# Reading a minibinder interface, one replacement at a time

The target is a protein from the archaeon Candidatus Lokiarchaeota, annotated as containing the anticodon-binding domain of a methionyl, valyl, leucyl or isoleucyl-tRNA synthetase. The sequence used here may be just one domain of it.

Target sequence: MIDLFFDFSDLTKYKDEGGLKDIFNECREKLTLLLHPIAPHTTEEIWELLGKKEFISLANWPSYNGSLLTVENEFKWKLMGNTVDDISSIKLATKKDKLKHISIIIAASWKFKFYSLLMSLIEKSKNQGEIMKKIMQHDEFKIYAKFINQTTAKILKNIGKYPKYTLSSEEEYQFFKEMIPIIKKKFNCPINIVLESNSEENKASQSLPGRPAIVIK

The site is mostly helical. One stretch runs from the target's Met1 to Pro37, and another brings Trp77 together with Met179 and Ile182. Both mix greasy side chains with charged ones. Facing them is a 66-residue minibinder with two helices.

Starting binder: HNNSDDDKELFRLMFIHMVLMRELKALIRELIRRFRTGNYTDEQAYRIMKQMIVVIDAARDVRSRM

This is the structural model for those sequences.
């Protein structure tokens, strides 16, 4: 953000143009206030913008797909909330007052391919035998047959708890990298985001798309 | 009394803030791109900056509730 603020501020060549000068200076002032921890504006005006008006405002921008962003943003919100709940539950179960380190372990890329295929198959049939037959037509999945069979059974028992939409492996990794400051502020300890392929933790194998494995030390 | 509900509200606000910050970055990048390429009218630039103000004010209010 700071680099963008300086790049925006370098547009000062419009400072002498009446109509654009005033709005440019307002933007720069408000950006400065946003980057500094200062008291908020009026709540009522902003909550009106954040409700349905917020989504309408975002949808009106030409480069913005409101339907897609609504689904993706809802997924990210639930993912972040579920991850923090998982960290809190592990902290409570270990009875530790202070955490030394939190590792968030993102599922391997093959699990994202598997999950996407599984969700498409579930739309057509809820028969585990038929689903497994079609998954095992893909040679790349044959070495994971035990995990896939157990996971498919688990998902079929609770279809509504497993979202059809997920981020890609890279998108989930980048999302958690962006969320480190917020997680660190809540739990007051270092946060590490790792791929399952780079982890030696036993829990890493439990990871799924949208359900990273959590290790706390 | 409602630590779980307070935590969920905090993460809802953090998520909304993240969305607003991403939108703000997109607006700033688009404005800079248009100015650098000369591909804008005063009305287009004004509209982008009006939307920036909306997003900034929303982001600041969300942050204040955290």
């Amino acid at each position: 953000m700071i680099d963008l603020f300086f790049d925006f501020s370098d547009l000062t060549k419009y400072k002498d143009e009446g109509g654009l000068k005033d709005i440019f200076n307002e933007c720069r002032e408000k950006l400065t206030l946003l980057l500094h921890p200062i008291a908020p504006h009026t709540t009522e005006e902003i909550w009106e913008l954040l409700g349905k008006k917020e989504f309408i405002s975002l949808a009106n921008w030409p480069s913005y797909n409101g339907s897609l962003l609504t689904v993706e943003n809802e997924f990210k919100w639930k993912l972040m909330g579920n991850t923090v709940d998982d960290i809190s539950s592990i902290k409570l179960a270990t009875k530790k007052d202070k955490l030394k380190h939190i590792s968030i372990i993102i599922a391997a890329s093959w699990k994202f391919k598997f999950y996407s295929l599984l969700m498409s198959l579930i739309e057509k049939s809820k028969n585990q035998g038929e689903i497994m037959k079609k998954i095992m037509q893909h040679d790349e999945f044959k070495i994971y047959a035990k995990f896939i069979n157990q996971t498919t059974a688990k998902i079929l028992k609770n279809i509504g708890k497993y979202p059809k939409y997920t981020l890609s492996s890279e998108e989930e990794y980048q999302f958690f990298k962006e969320m480190i400051p917020i997680i660190k502020k809540k739990f007051n300890c270092p946060i590490n985001i790792v791929l399952e392929s780079n982890s030696e933790e036993n829990k890493a194998s439990q990871s799924l798309p949208g359900r990273p494995a959590i290790v706390i030390k | 009394h409602n630590n779980s509900d307070d935590d969920k509200e905090l993460f809802r606000l953090m998520f909304i803030h993240m969305v607003l910050m991403r939108e703000l970055k997109a607006l700033i990048r688009e404005l800079i791109r248009r100015f650098r390429t000369g591909n804008y009218t005063d009305e287009q630039a004004y509209r982008i900056m009006k939307q920036m103000i909306v997003v900034i004010d929303a982001a600041r209010d969300v942050r204040s509730r955290m």

All the structures and binding effects below come from computer prediction, not from measurements at the bench. In each step, a script makes one or more replacements in the best design so far, which we call the template.

## 1. Arg63→Gln

The binder's Arg63, in its second helix, hydrogen-bonds to the backbone of the target's Leu34. Would glutamine tighten or loosen the predicted grip?

Result: Neither, likely. The template stays.

Gln63 only grazes the target's Leu34 and Pro37. The binder shifts, and its Asp42 gains a salt bridge with the target's Lys15. The arginine's hydrogen bond seems dispensable, or else the new pose makes up for it.

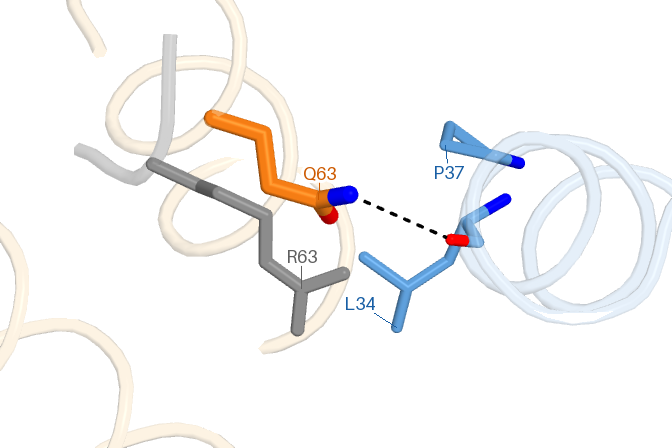
Arg63→Gln beside the target's Leu34 and Pro37, with the old side chain in gray, the new one in orange and target residues in blue. Throughout, dashed lines are the polar contacts of just the one model drawn; a bond that most other predictions lack is treated as absent in the text.

## 2. Met52→Lys

Met52, in the binder's second helix, rests against the target's Phe8 and Cys27. Does predicted binding get worse or better with lysine?

Result: Much worse, most likely. The template stays.

The model cannot place this variant with confidence, so there are no new contacts to inspect. Lysine is about as long as methionine, but it would probably bury a charge among nonpolar neighbors.

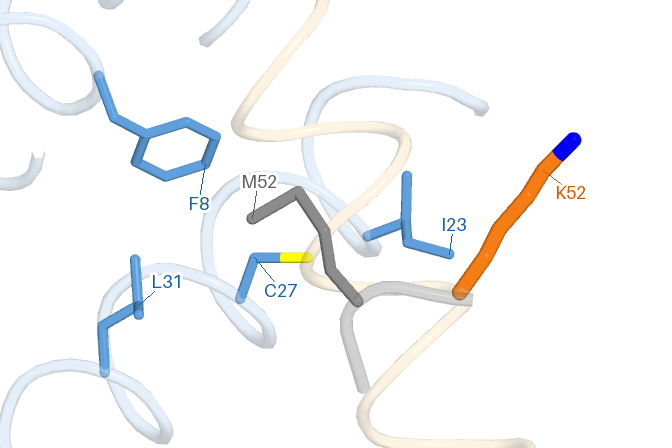
Met52→Lys laid onto the earlier design's pose, with the target's Phe8, Ile23, Cys27 and Leu31.

## 3. Lys50→Pro

On the same binder helix, Lys50 leans on the target's Ile23. Is modelled binding impaired by proline?

Result: Yes, impaired. The replacement is dropped.

No dependable pose emerges. Proline lacks the backbone NH that a helix needs for hydrogen bonding, so it may distort the helix that holds the binder's Met49, Met52 and Ile53 against the target.

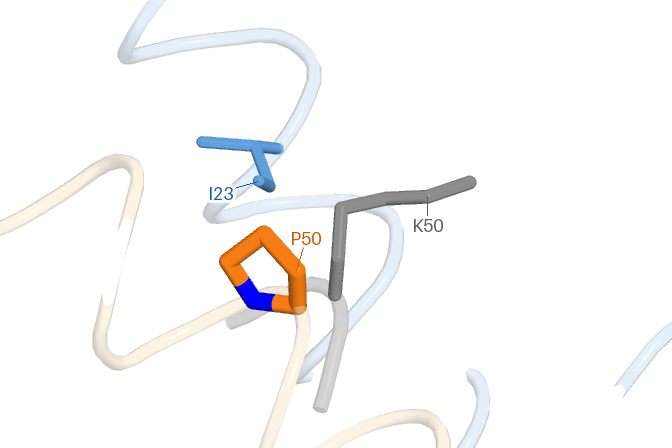
Lys50→Pro next to the target's Ile23.

## 4. Glu23→Thr

Glu23, in the binder's first helix, touches the target's Tyr64. With threonine there, is the binder expected to bind more or less avidly?

Result: Less avidly, it seems. We keep the template.

The variant's position on the target is uncertain, so contacts offer no explanation. One possibility is that threonine, which branches right next to the backbone, suits a helix less well than glutamate does.

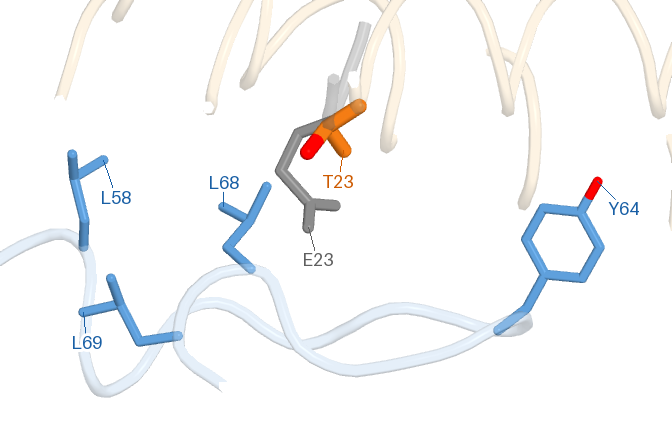
Glu23→Thr with the target's Leu58, Tyr64, Leu68 and Leu69.

## 5. Leu24→Arg

The binder's Leu24, also in the first helix, nestles against the target's Met1 and Leu31. Would arginine tighten or loosen the modelled grip?

Result: Loosen it, and by a lot. The template is unchanged.

The prediction settles on no reliable arrangement. As in step 2, the likely trouble is a long, charged side chain pushed into a greasy spot, where it loses contact with water.

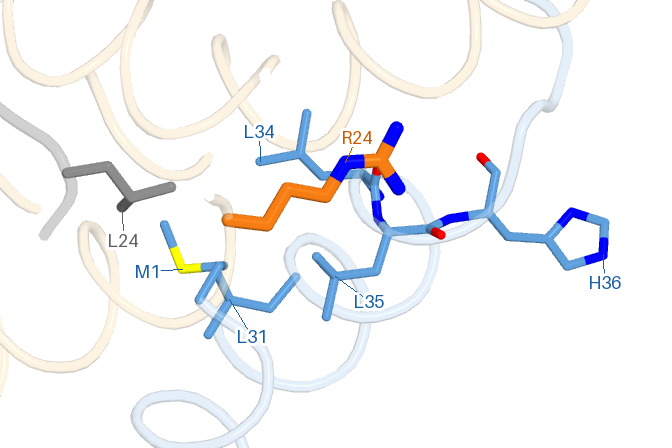
Leu24→Arg laid onto the earlier design's pose, with the target's Met1, Leu31, Leu34, Leu35 and His36.

## 6. Glu23→Ile + Lys50→Leu + Val54→Trp

The binder's Glu23 touches the target's Tyr64, and Lys50 touches the target's Ile23. Val54, in the binder's second helix, has no regular partner. Is the combination predicted to bind worse or better?

Result: Worse, most likely. None of the three is kept.

Without a trustworthy pose, the blame cannot be assigned. Isoleucine branches as threonine does, which echoes step 4, but the bulky tryptophan or the loss of two surface charges could matter as much.

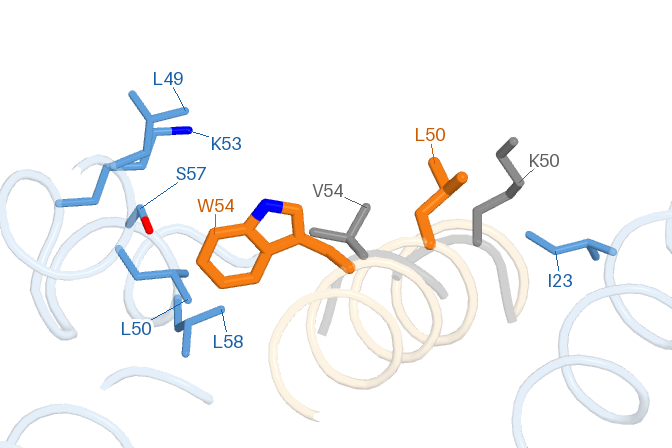
Val54→Trp and Lys50→Leu with the target's Ile23, Leu49, Leu50, Lys53, Ser57 and Leu58.

## 7. Glu23→Lys + Ile32→Val + Asp42→Ile

Here the binder's Glu23, against the target's Tyr64, changes again. So do first-helix Ile32, which meets the target's Asp7 and Phe8, and second-helix Asp42, which meets the target's Leu20. Is predicted binding impaired?

Result: No, it's preserved. With no clear gain, the template stays.

Lys23 makes no lasting contact, Val32 lies against the target's Asp7 and Leu11, and Ile42 still reaches the target's Leu20. Unless the effects cancel, binder position 23 needs neither its negative charge nor its contact. Lysine is comfortable in helices, which fits the idea that branching is the trouble there.

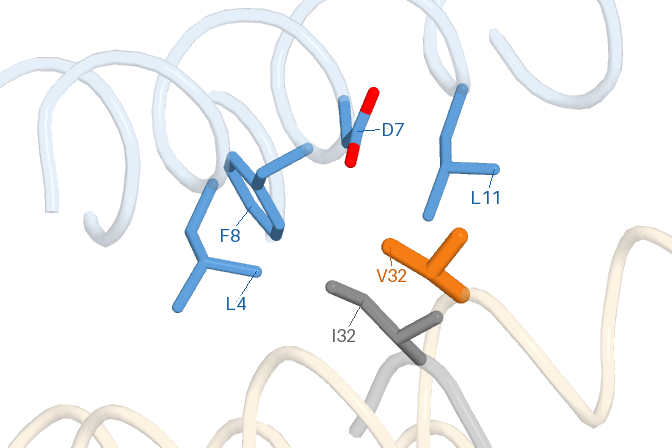
Ile32→Val with the target's Leu4, Asp7, Phe8 and Leu11.

## 8. Tyr46→Phe

Tyr46, in the binder's second helix, lies on the target's Ile23. Once phenylalanine removes its hydroxyl, is binding predicted to be more or less avid?

Result: Apparently neither; it looks unchanged. Tyrosine stays.

In a shifted pose, Phe46 touches the target's Leu20 as well as Ile23. The ring presumably does the work on this nonpolar surface, with little help from the hydroxyl.

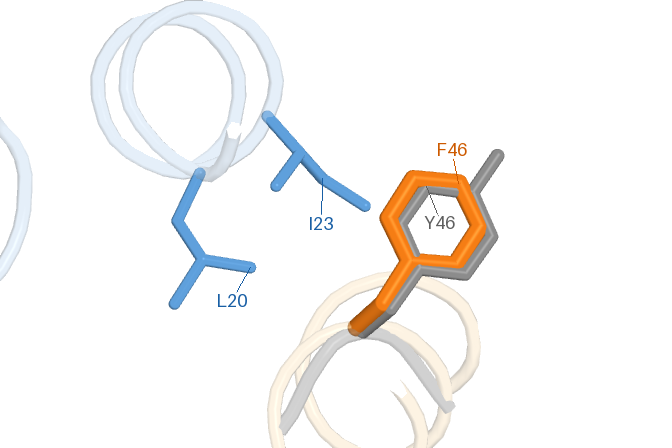
Tyr46→Phe with the target's Leu20 and Ile23, the old binder laid onto the new pose.

## 9. Met14→Phe

The binder's Met14, in the first helix, sits against the target's Ile182. Would a rigid aromatic ring tighten or loosen the computed grip?

Result: Neither, likely. The template carries on.

The binder moves, and Phe14 finds no consistent partner. Since losing the Ile182 contact has no evident cost, this part of the interface may be able to settle in more than one way.

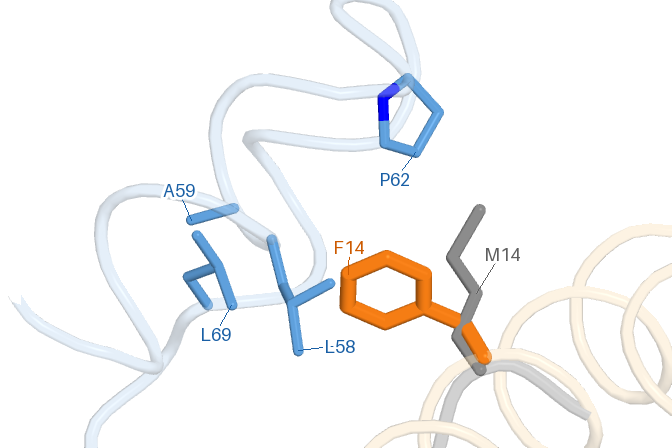
Met14→Phe with the target's Leu58, Ala59, Pro62 and Leu69, the old binder laid onto the new pose.

## 10. Ile16→Glu + Ile32→Val + Arg63→Gln

Ile16, in the binder's first helix, has no stable contact with the target. The binder's Ile32 touches the target's Asp7 and Phe8, and Arg63 bonds to the backbone of the target's Leu34. Does modelled binding get worse or better?

Result: Better, most likely. All three replacements enter the new template.

Glu16 lies against the target's Ile182 and forms a salt bridge with its Lys185. Val32 meets the target's Asp7 and Leu11, while Gln63 skims its Leu34, Pro37 and Ile38. The pose also shifts: the binder's Phe11 leaves the target's Met80 and Val84 for Leu68 and Asn73, and the binder's Asp7 loses its bridge to the target's Lys186.

Glu16 is a tempting explanation, since the other two replacements have appeared in neutral steps. It is never tested alone, though, so the credit belongs to the set.

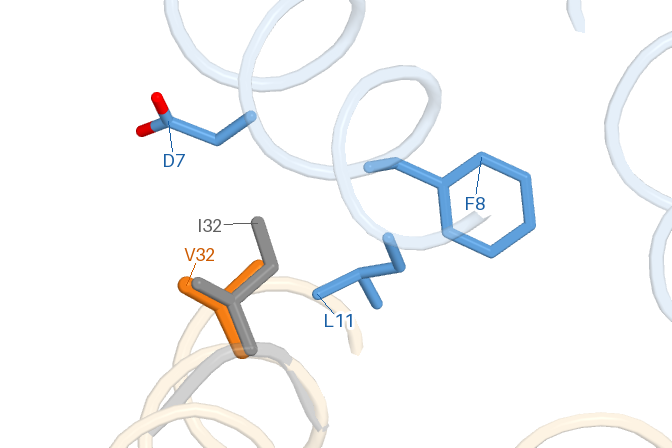
Ile32→Val with the target's Asp7, Phe8 and Leu11, the old binder laid onto the new pose.

## 11. Phe11→Leu

The binder's Phe11, in the first helix, now rests on the target's Leu68 and Asn73. Is predicted binding impaired by the smaller leucine?

Result: Not at all; it's enhanced. Leu11 joins the template.

Leucine touches the same target residues, so the contacts don't explain the gain. It may fit the space more easily while staying hydrophobic, and it also favors helices.

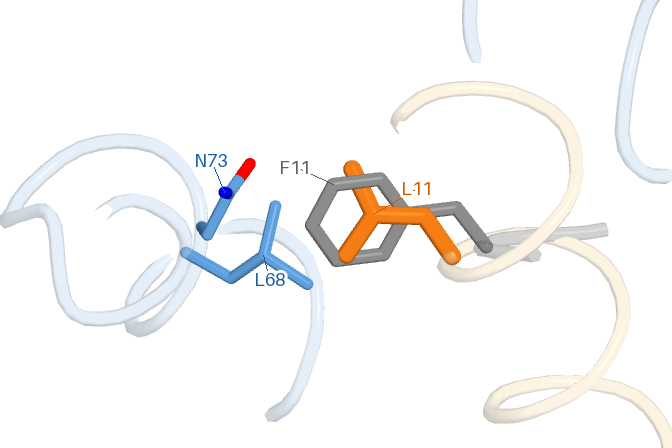
Phe11→Leu with the target's Leu68 and Asn73.

## 12. Lys25→Glu

Lys25, in the binder's first helix, lies along the target's Met1 and Leu4 and, in this template, forms a salt bridge with its Glu54. After the charge is reversed, is more or less avid binding expected?

Result: Less avid, it seems. Lysine stays.

Glu25 still touches Met1 and Leu4, but the bridge is gone. The binder's Leu11 also loses the target's Leu68, and its His17 loses the target's Trp61. A negative charge probably sits poorly near this acidic part of the target.

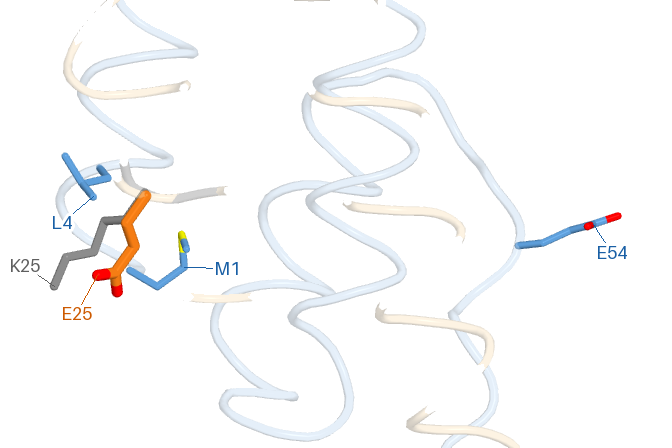
Lys25→Glu with the target's Met1, Leu4 and Glu54.

## 13. Leu11→Lys + Ile28→Glu + Met66→Ile

The binder's Leu11 contacts the target's Leu68 and Asn73. First-helix Ile28 fits against the target's Leu4 and Leu31, and Met66, at the binder's tail, touches the target's Trp61. Would these replacements tighten or loosen the predicted grip?

Result: Loosen it, greatly. All three are discarded.

Neither Lys11 nor Ile66 holds a contact. Glu28 meets the target's Leu4, Asp7 and Phe8 and hydrogen-bonds to the Phe8 backbone, but its charge sits close to the like charge of Asp7. Repulsion and lost hydrophobic packing are plausible causes, though no single replacement can be blamed.

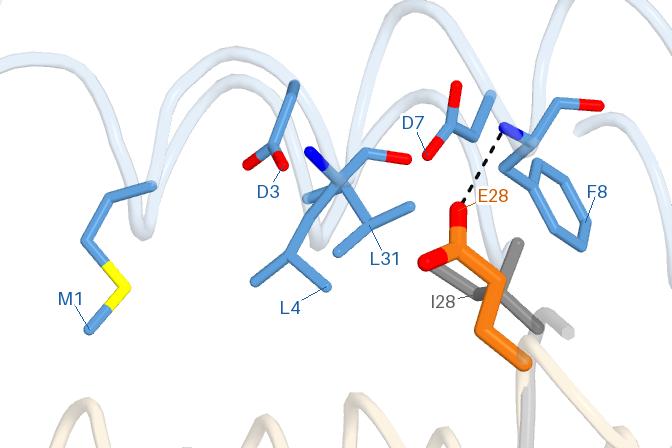
Ile28→Glu with the target's Met1, Asp3, Leu4, Asp7, Phe8 and Leu31.

## 14. Asp61→Tyr

Asp61, in the binder's second helix, has no settled contact with the target. Does computed binding get worse or better with tyrosine?

Result: Better, most likely. This variant becomes the template.

Tyr61 lies against the target's Tyr64, and the binder repositions. Its Asp7 regains the bridge to the target's Lys186, while its Lys8 meets the target's Trp77 and pairs with Asp85. Binder residues 7, 10 and 11 let go of the target's Leu68. The gain may come from the new aromatic contact, the wider rearrangement, or both.

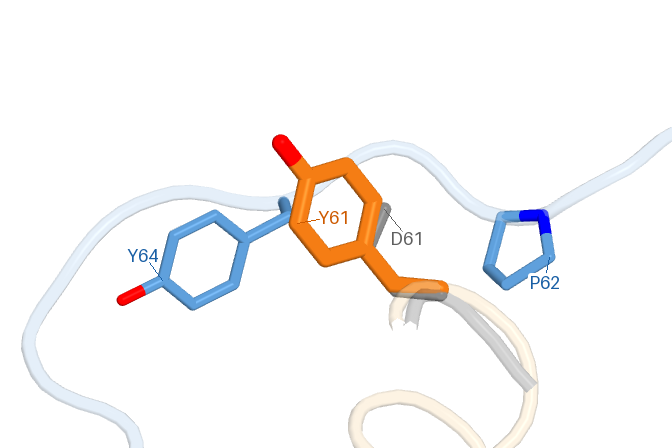
Asp61→Tyr with the target's Pro62 and Tyr64, the old binder laid onto the new pose.

## 15. Lys25→Arg

In the current pose, the binder's Lys25 touches the target's Met1 and Leu4. Is modelled binding impaired by arginine?

Result: No, it's preserved. The template keeps lysine.

Arg25 has the same partners. Taken with step 12, this suggests that a long, positive side chain suits the position, and either one will do.

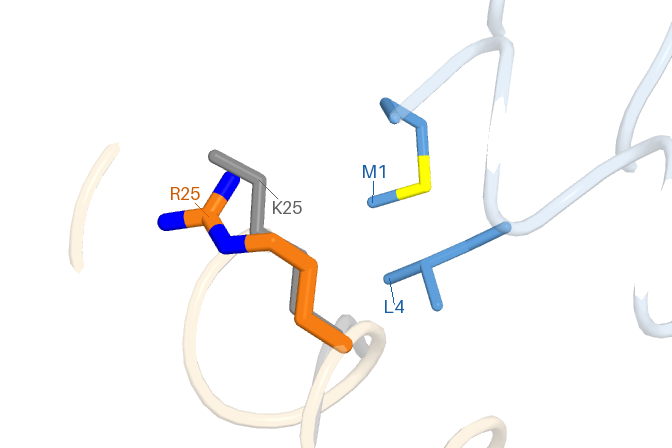
Lys25→Arg with the target's Met1 and Leu4.

## What this target wants from a binder

The best design is the one from step 14, carrying Phe11→Leu + Ile16→Glu + Ile32→Val + Asp61→Tyr + Arg63→Gln. It is predicted to bind far better than the starting design, and its interface is modelled with confidence.

Final binder: HNNSDDDKELLRLMFEHMVLMRELKALIRELVRRFRTGNYTDEQAYRIMKQMIVVIDAARYVQSRM

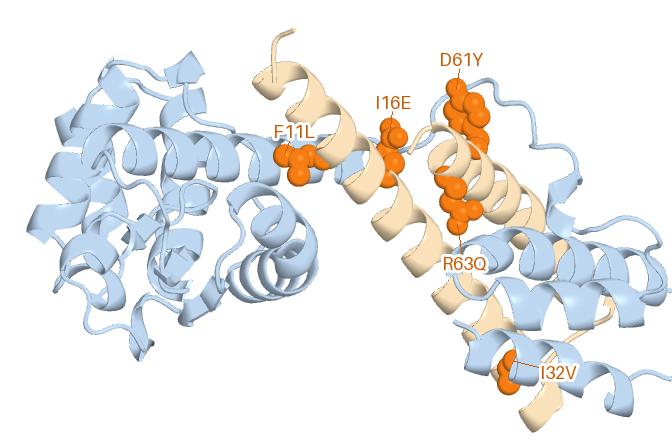
The whole final complex, with the target in pale blue, the binder in pale orange and the side chains that differ from the start as orange spheres.

The predictions favor a hydrophobic core. The binder's Leu24, Ile28, Met49, Met52, Ile53 and Ile56 cover the target's Met1, Leu4, Phe8, Ile23, Cys27, Leu31 and Leu34. At the second patch, the binder's Leu11, Phe15 and Met18 cover the target's Trp77, Met179 and Ile182. Many of these positions are never varied, so their role is inferred from the model.

Around that core, the predictions favor leucine over phenylalanine at binder position 11, tyrosine over aspartate at 61, and lysine or arginine at 25. Either tyrosine or phenylalanine serves at 46. Glu16, Val32 and Gln63 are supported as a group, though in the final pose Glu16 touches the target's Leu69 and no longer bridges to Lys185. Complementary charges line the rim, where the binder's Asp7, Arg22, Arg36 and Asp57 pair with the target's Lys186, Glu178, Asp7 and Lys30, respectively.

Above all, the predictions argue against charges in the core: positive ones at binder positions 24 and 52, and possibly a negative one at 28. They also disfavor glutamate at 25, proline at 50, and threonine, or perhaps any side chain branched next to the backbone, at 23.